# Nanobody design against an Alphaproteobacteria rhamnosyltransferase

Target rhamnosyltransferase: MPKRRKAGSERGRIALWHSLAHIEFVAIDLALDMAGRFGGEMSREFIDDFLNVAADEALHFALIERHLATMGSHYGALPAHGGLWDAASETRHDVAARLAVVPMVLEARGLDVTPGTRDRVKALGDARGAVILQRILDDEIRHVRYGANHFDAEAKRRNAAPAILWKTLVSRHFHGVVKPPFNDSARSAAGLSREFYAALV

Starting nanobody, numbered sequentially: QVQLQESGGGLVQPGGSLRLSCAASGFTSDIVAMRWYRQAPGEEREFVAFILWIGGITNYADSVKGRFTISRDNGKNTLYLQMNSLKPEDTAVYFCVAQGFDPSNSWGQGTQVTVSS

Backbone model:
């Protein structure tokens, strides 16, 4: 049993890991929807890449669920938000819009926020939680890269400049805000250069 | 790593059925997802069916939806592919693939399915 904490601190810890579990649970379905909905019009590599994403997200979910169990909780113990499915619904008819919003905005936000969450969790004495978050961060770079690579290919097929097409589709279909701070090094490693997102501030 | 052994391939008439099996051994507790791929002569491998080990969620290629069913038997660490209403274009070597905690995939040796027209 890790350090004894105030009831609010323990509830706050459970709430964090529950929200992370929900994100990964929904991410499984989003990756499968990407492969199933758009796979027939895209490449074999597209299908393989997003099935790999689905399996990675299932692994992440399993790791978080086990971690919740060590805290005496489970996925489904708390309410969850539907915002990820709203973004999927907005982009269901256009693979370029789906790639621009789901991997290249929503998953890319994870690159920006996960390191801070990992460091806070570690500083509070949760070394296992920090390891889980590091694994998620490492896999997430690859997932954004899949999205960016396939977006570039689709932009070329449409005879469009990728960064211009991306900005157009994000402004049209994403109803949130793309805002700093950005993890520029992780985004660059994922093939999401500042050319895409710097002008949106 | 996981070791995979496919079986159940063979020659079948159009409209017929086959059931492929994939026996998993080694570090099978690490399995997260499994898949079937196929490869026709002179072609690249193509996705057929996918199953998550957690929760049993499935996904299929459009060309096999409604005809093929992926399933598992956790007690025997065995993956199945039930193939119904077979067509000549289903002729291929069928591969079982496992993805575990290690991000690299494990592949079986393949089993031949031949649908004569």
């Amino acid at each position: 049993m890790p350090k004894r904490r105030k009831a609010g601190s323990e509830r706050g810890r459970i709430a964090l890991w529950h929200s992370l579990a929900h994100i990964e649970f929904v991410a499984i379905d989003l990756a499968l929807d990407m492969a199933g909905r758009f796979g027939g019009e895209m490449s074999r590599e597209f299908i393989d890449d997003f099935l790999n994403v689905a399996a990675d997200e299932a692994l992440h979910f399993a790791l978080i669920e086990r971690h919740l169990a060590t805290m005496g909780s489970h996925y489904g113990a708390l309410p969850a938000h539907g915002g990820l499915w709203d973004a999927a619904s907005e982009t269901r008819h256009d693979v370029a819009a789906r790639l621009a919003v789901v991997p290249m905005v929503l998953e890319a936000r994870g690159l920006d926020v996960t390191p801070g969450t990992r460091d806070r969790v570690k500083a509070l004495g949760d070394a296992r939680g920090a390891v889980i978050l590091q694994r998620i961060l490492d896999d997430e770079i690859r997932h954004v890269r899949y999205g960016a690579n396939h977006f570039d290919a689709e932009a070329k097929r449409r005879n469009a400049a990728p960064a211009i097409l991306w900005k157009t589709l994000v402004s049209r279909h994403f109803h949130g805000v793309v805002k700093p701070p950005f993890n520029d090094s992780a985004r660059s490693a994922a093939g999401l250069s500042r050319e895409f997102y710097a002008a949106l501030v | 790593q996981v070791q995979l052994q496919e079986s159940g391939g063979g020659l079948v008439q159009p409209g017929g059925s086959l059931r492929l099996s994939c026996a998993a051994s080694g570090f099978t507790s690490d399995i997260v997802a499994m898949r079937w791929y196929r490869q026709a002569p002179g072609e690249e491998r193509e996705f057929v069916a996918f199953i998550l080990w957690i929760g049993g969620i499935t996904n299929y290629a459009d060309s096999v939806k409604g005809r093929f069913t992926i399933s598992r038997d956790n007690g025997k660490n065995t993956l199945y592919l039930q193939m119904n209403s077979l067509k000549p274009e289903d002729t291929a070597v069928y591969f079982c693939v496992a993805q575990g905690f290690d991000p690299s995939n494990s592949w079986g040796q393949g089993t031949q399915v031949t649908v004569s027209s």

Every structure and effect described here was predicted by computer, not measured.

## CDR1 and CDR3 near target A55

In round 1, V32I rendered the binder neither more nor less potent in predicted binding, so the starting design remained the running best. In CDR1, valine and isoleucine both rested against target A55 and L59. The extra carbon apparently fitted but found no new partner.

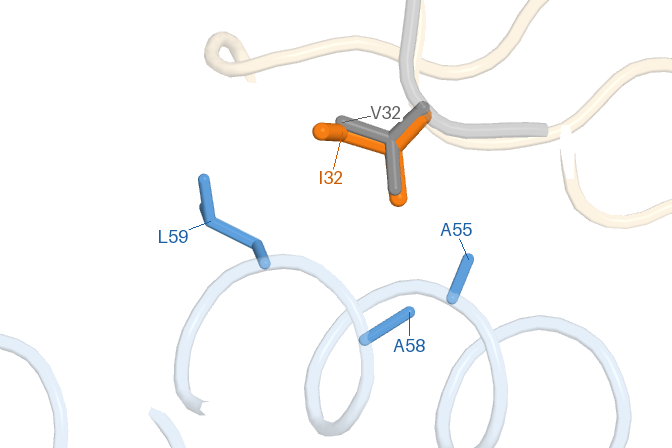
V32I beside target A55, A58 and L59, with the old side chain gray, the new one orange and target residues blue. Throughout, dashed lines are the polar contacts of just the one model drawn; a bond that most other predictions lack is treated as absent in the text.

By the model's reckoning, round 2's Q99F variant was a far weaker binder than the running best, and it was dropped. In CDR3, Q99 had lain against target A55 and hydrogen-bonded to target D56. The variant could not be placed reliably, perhaps because a bulky, nonpolar ring suited this partly polar spot poorly.

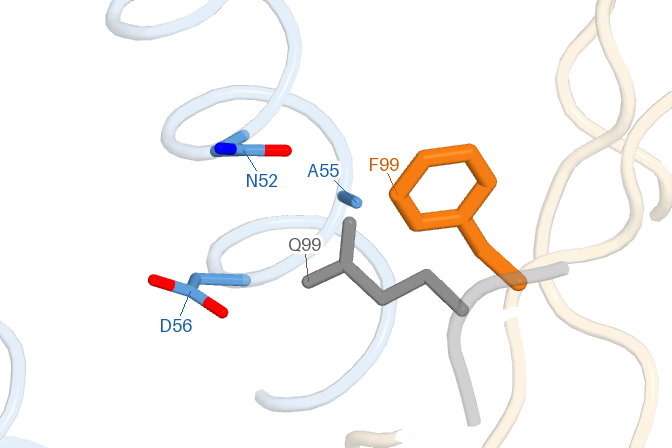
Q99F with target N52, A55 and D56.

In round 3, the G100T variant's predicted engagement with the target faded sharply, so glycine stayed. This CDR3 residue had no stable target contact, yet replacing it left the binding position uncertain. Contacts did not explain the loss, though the loop may need a backbone shape that glycine adopts easily.

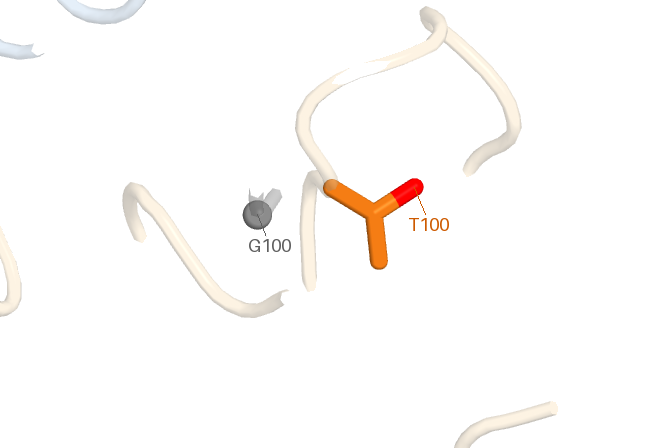
G100T, with no target residue near enough to draw.

## CDR2 near target D29 and L32

Round 4's F50L and I57V rendered the binder far less potent in predicted binding, and both were discarded. In CDR2, F50 had covered target L32 and L51, while I57 only grazed target D29 and L32. No dependable complex emerged. Losing the ring's hydrophobic surface was a plausible cause, but the two mutations were not separated.

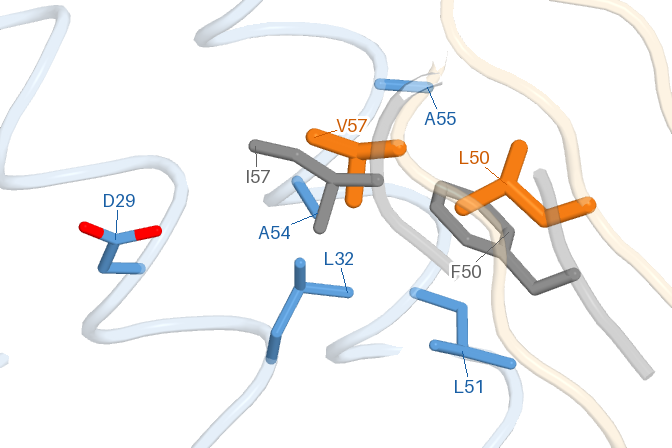
F50L and I57V with target D29, L32 and L51.

By the model's reckoning, round 5's I57R variant was a far stronger binder, and it became the running best. Where isoleucine had scarcely reached the target, arginine formed a salt bridge with D29 and leaned on L32. Binder N59 also gained contact with target L51. Arginine probably suited the site because its charged tip paired with the acid while its long stem covered the leucine.

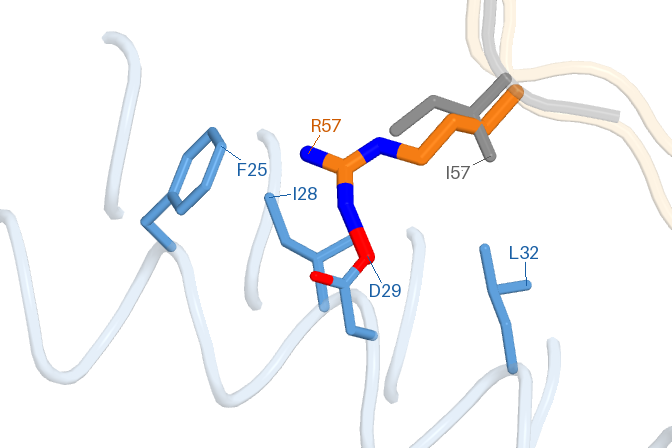
I57R with target F25, I28, D29 and L32.

With I54W and R57E in round 6, predicted engagement faded steeply, and neither was kept. Binder I54 had brushed target A58 and A62, whereas tryptophan found no lasting contact. Binder E57 still touched target L32 but put a negative charge beside target D29. Trading a salt bridge for repulsion probably hurt, although the tryptophan may have contributed.

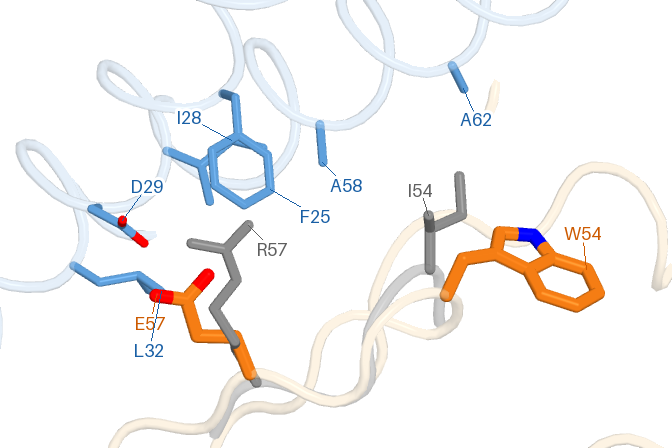
I54W and R57E with target D29, L32, A58 and A62.

## Contacts around target L51, L59 and R135

In round 7, R35N rendered the binder much less potent in predicted binding and was rejected. In CDR1, R35 had lain along target L51 and hydrogen-bonded to target N52. Asparagine, apparently too short for either role, only skimmed L51. Binder N59 also lost target L51, and binder Q99 lost its bond to target D56. New contacts from binder L52 to target I28 and binder F101 to target R66 did not compensate.

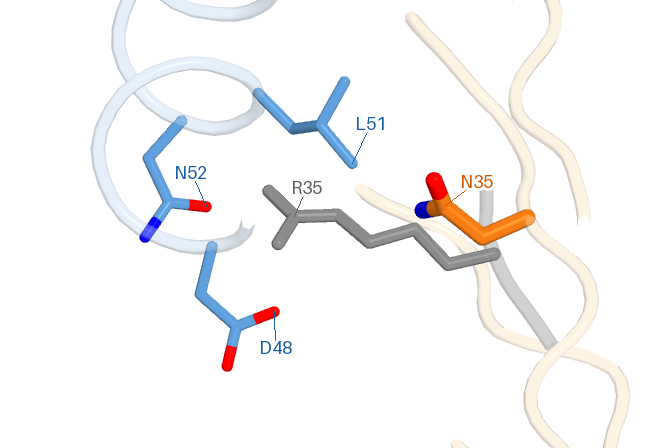
R35N with target D48, L51 and N52.

The model reckoned round 8's F101D variant a weaker binder than the running best, which stood. This CDR3 position kept its backbone hydrogen bond to target R135 but lost contact with target L59, probably because a short, charged aspartate offers a leucine little nonpolar surface. Binder Q99 also exchanged its bond to target D56 for contact with target N52.

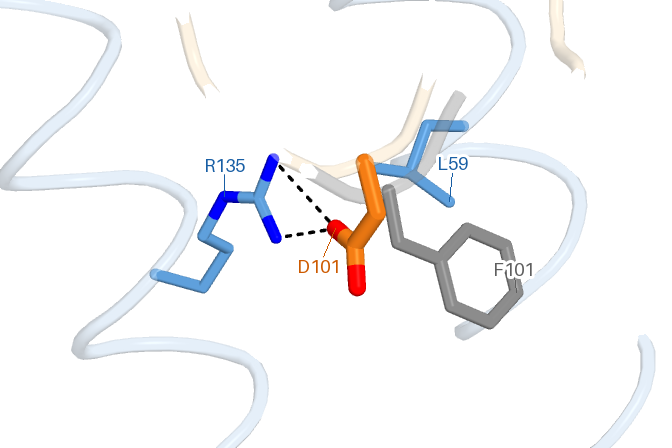
F101D with target L59 and R135.

In round 9, the N59G variant's modelled engagement faded greatly, so asparagine stayed. In CDR2, N59 had hydrogen-bonded to the backbone of target L32 and rested on target L51. Glycine did neither, and the nanobody docked differently, suggesting that this side chain had helped set its orientation.

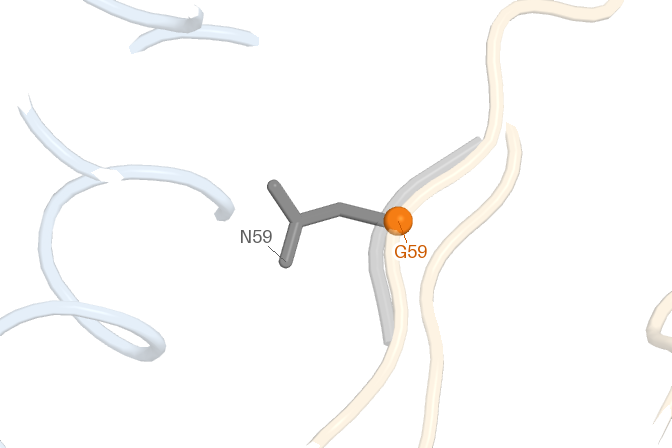
N59G, with the old binder laid onto the new pose and no target residue near enough to draw.

Round 10's F101K left predicted binding potency about the same and was not adopted. Lysine preserved both the contact with target L59 and the backbone bond to target R135, though its charge approached the similarly positive target R66. Its long hydrocarbon stem probably stood in for the ring as aspartate could not. Binder Q99 again lost its bond to target D56, suggesting that this bond was dispensable.

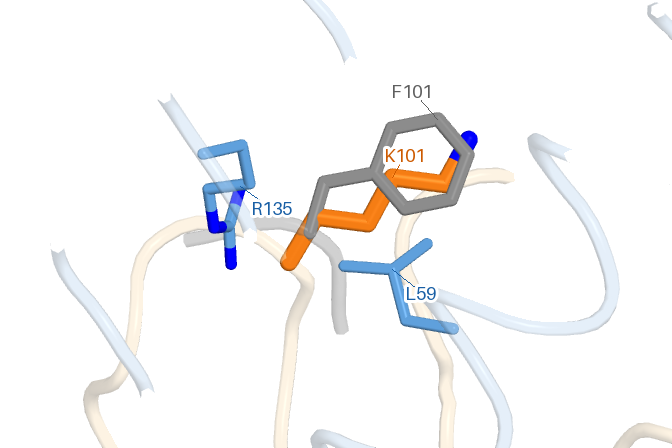
F101K with target L59 and R135.

## CDR2 and CDR3 across the helical face

By the model's reckoning, round 11's variant with F50G and P103N was a weaker binder than the running best, and it was set aside. In CDR3, N103 hydrogen-bonded to target R142, which proline had only grazed. Glycine, however, gave up the ring's contacts with target L32 and L51, and binder N59 lost the same two partners. Stripping this hydrophobic patch probably outweighed the new bond and several contacts gained nearby, though neither mutation was tested alone.

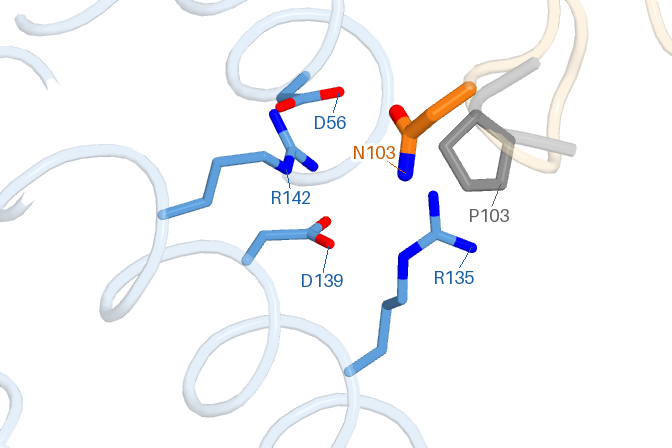
P103N with target D56, R135, D139 and R142.

With I54R and F101T in round 12, predicted engagement intensified, and the pair entered the running best. Binder T101 retained the contact with target L59, plausibly through its methyl group, and the backbone bond to target R135. Binder position 54 traded faint contacts with target A58 and A62 for a position near the like-charged target R66. These contacts did not explain the gain, and neither mutation could be credited alone.

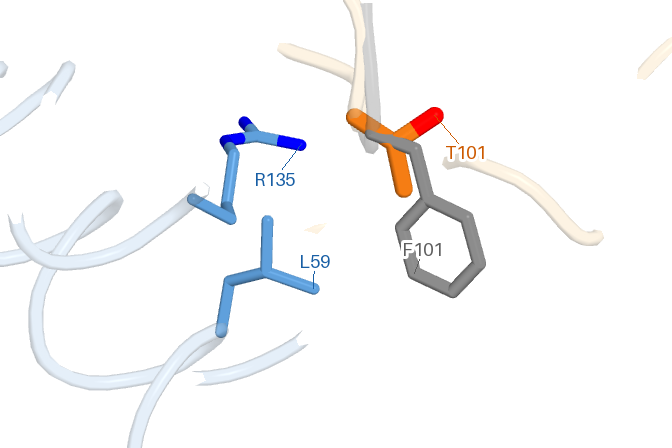
F101T with target L59 and R135.

In round 13, P103R rendered the binder neither more nor less potent in computed binding, so proline stayed. Proline had no steady partner in the running best. Arginine formed a salt bridge with target D139 and lay against target R142, but repulsion from target R135 and R142 may have cancelled the benefit. Binder Q99 also lost contact with target A55.

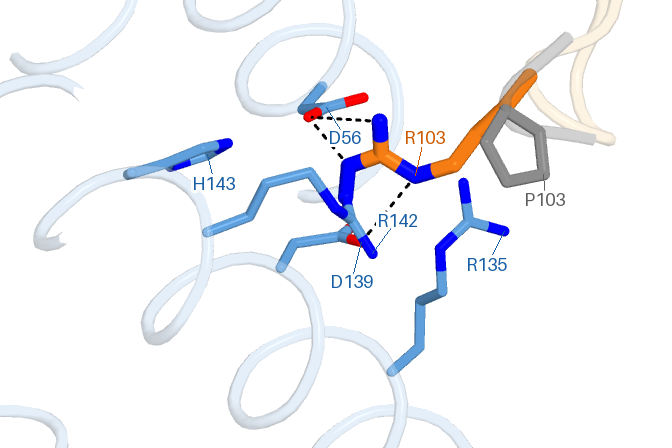
P103R with target R135, D139 and R142.

The model judged round 14's variant with F50T and N105T a far weaker binder than the running best, and it was discarded. Binder F50 had spanned target L32 and L51, while N105 in CDR3 had only brushed target N52. The variant had no reliable placement. Every round that replaced F50 fared worse, suggesting that the ring mattered, although each included a second mutation.

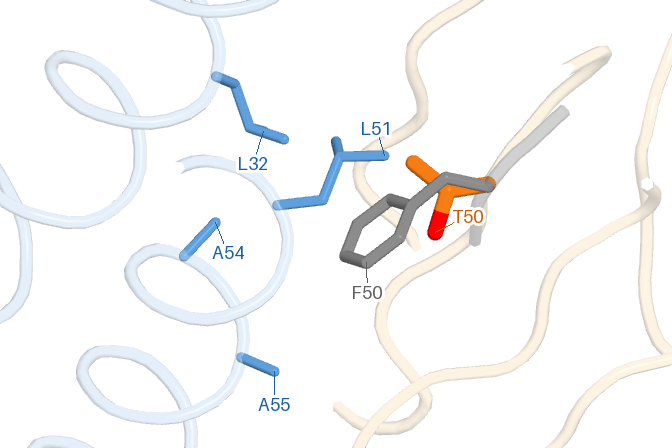
F50T with target L32, L51, A54 and A55.

## CDR2 near target I28

In round 15, the G55L variant's predicted engagement intensified, making it the running best. Glycine had made no consistent contact, and leucine lightly touched target I28. Meanwhile, binder R54 no longer sat near target R66, and a backbone hydrogen bond between binder R45 and target R44 disappeared. A little hydrophobic contact and less repulsion may both have helped.

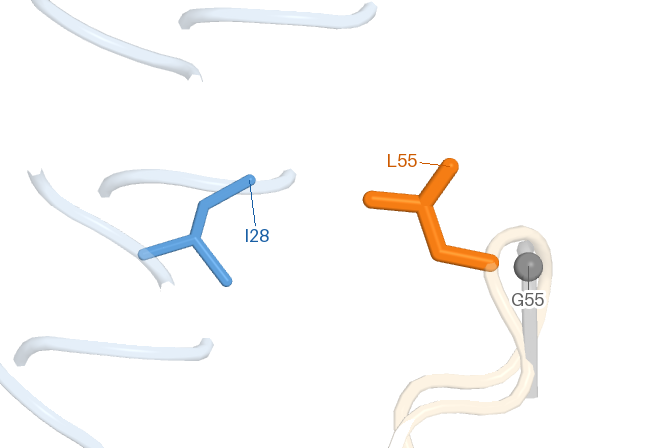
G55L with target I28.

Round 16's L52F and R54E rendered the binder far less potent in predicted binding, and neither was retained. Binder L52 had rested on target A58, and phenylalanine additionally reached target I28, L32 and A54. Binder R54 had by then formed a salt bridge with target E65, whereas glutamate found no partner. Binder R57 lost target L32, and binder N59 shifted its packing from target L51 to L32. The lost bridge, crowding by the ring, or both could have been responsible.

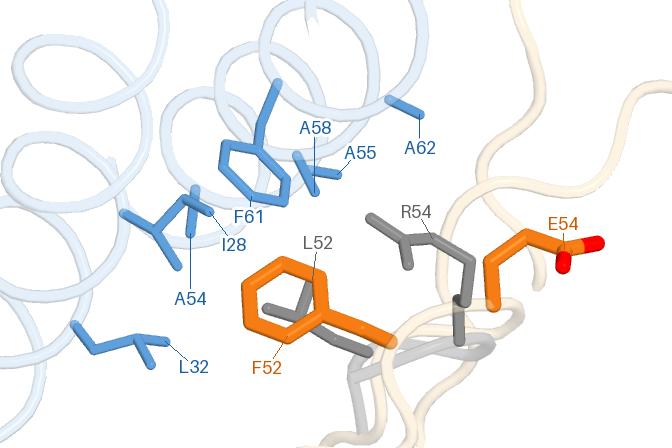
L52F and R54E with target I28, L32, A54 and A58.

## The whole interface

The best design overall carried I54R, G55L, R57 in place of isoleucine, and F101T. Its interface was confidently modelled, and it was predicted to bind far better than the starting nanobody.

Final sequence: QVQLQESGGGLVQPGGSLRLSCAASGFTSDIVAMRWYRQAPGEEREFVAFILWRLGRTNYADSVKGRFTISRDNGKNTLYLQMNSLKPEDTAVYFCVAQGTDPSNSWGQGTQVTVSS

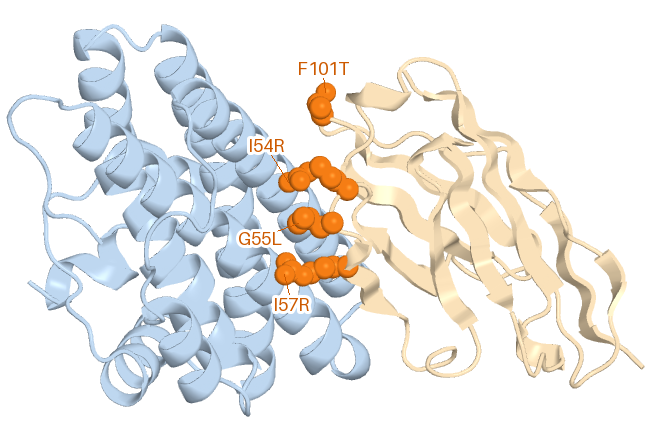
The final complex, with the target pale blue, the binder pale orange and the mutated side chains as orange spheres.

The predictions favored a hydrophobic center bordered by well-matched polar groups. Binder F47 and F50 covered the target's L32, I47 and L51 patch, while binder V32, L52 and Q99 met target A55, A58 and L59. Binder R35, Y37 and N59 supplied hydrogen bonds to target N52, D48 and the L32 backbone, respectively.

The clearest gain came from arginine at binder position 57, facing target D29. Leucine at binder position 55 also helped, and arginine at 54 ended up paired with target E65. Binder position 101 accepted varied side chains that maintained contact with target L59.

The predictions argued against shortening binder R35 or N59, putting a bulky ring at 99, or replacing G100 with threonine. They also disfavored aspartate at 101 and, on the evidence of paired mutations only, removing the F50 ring or placing acids at 54 and 57, opposite the target's own acidic residues.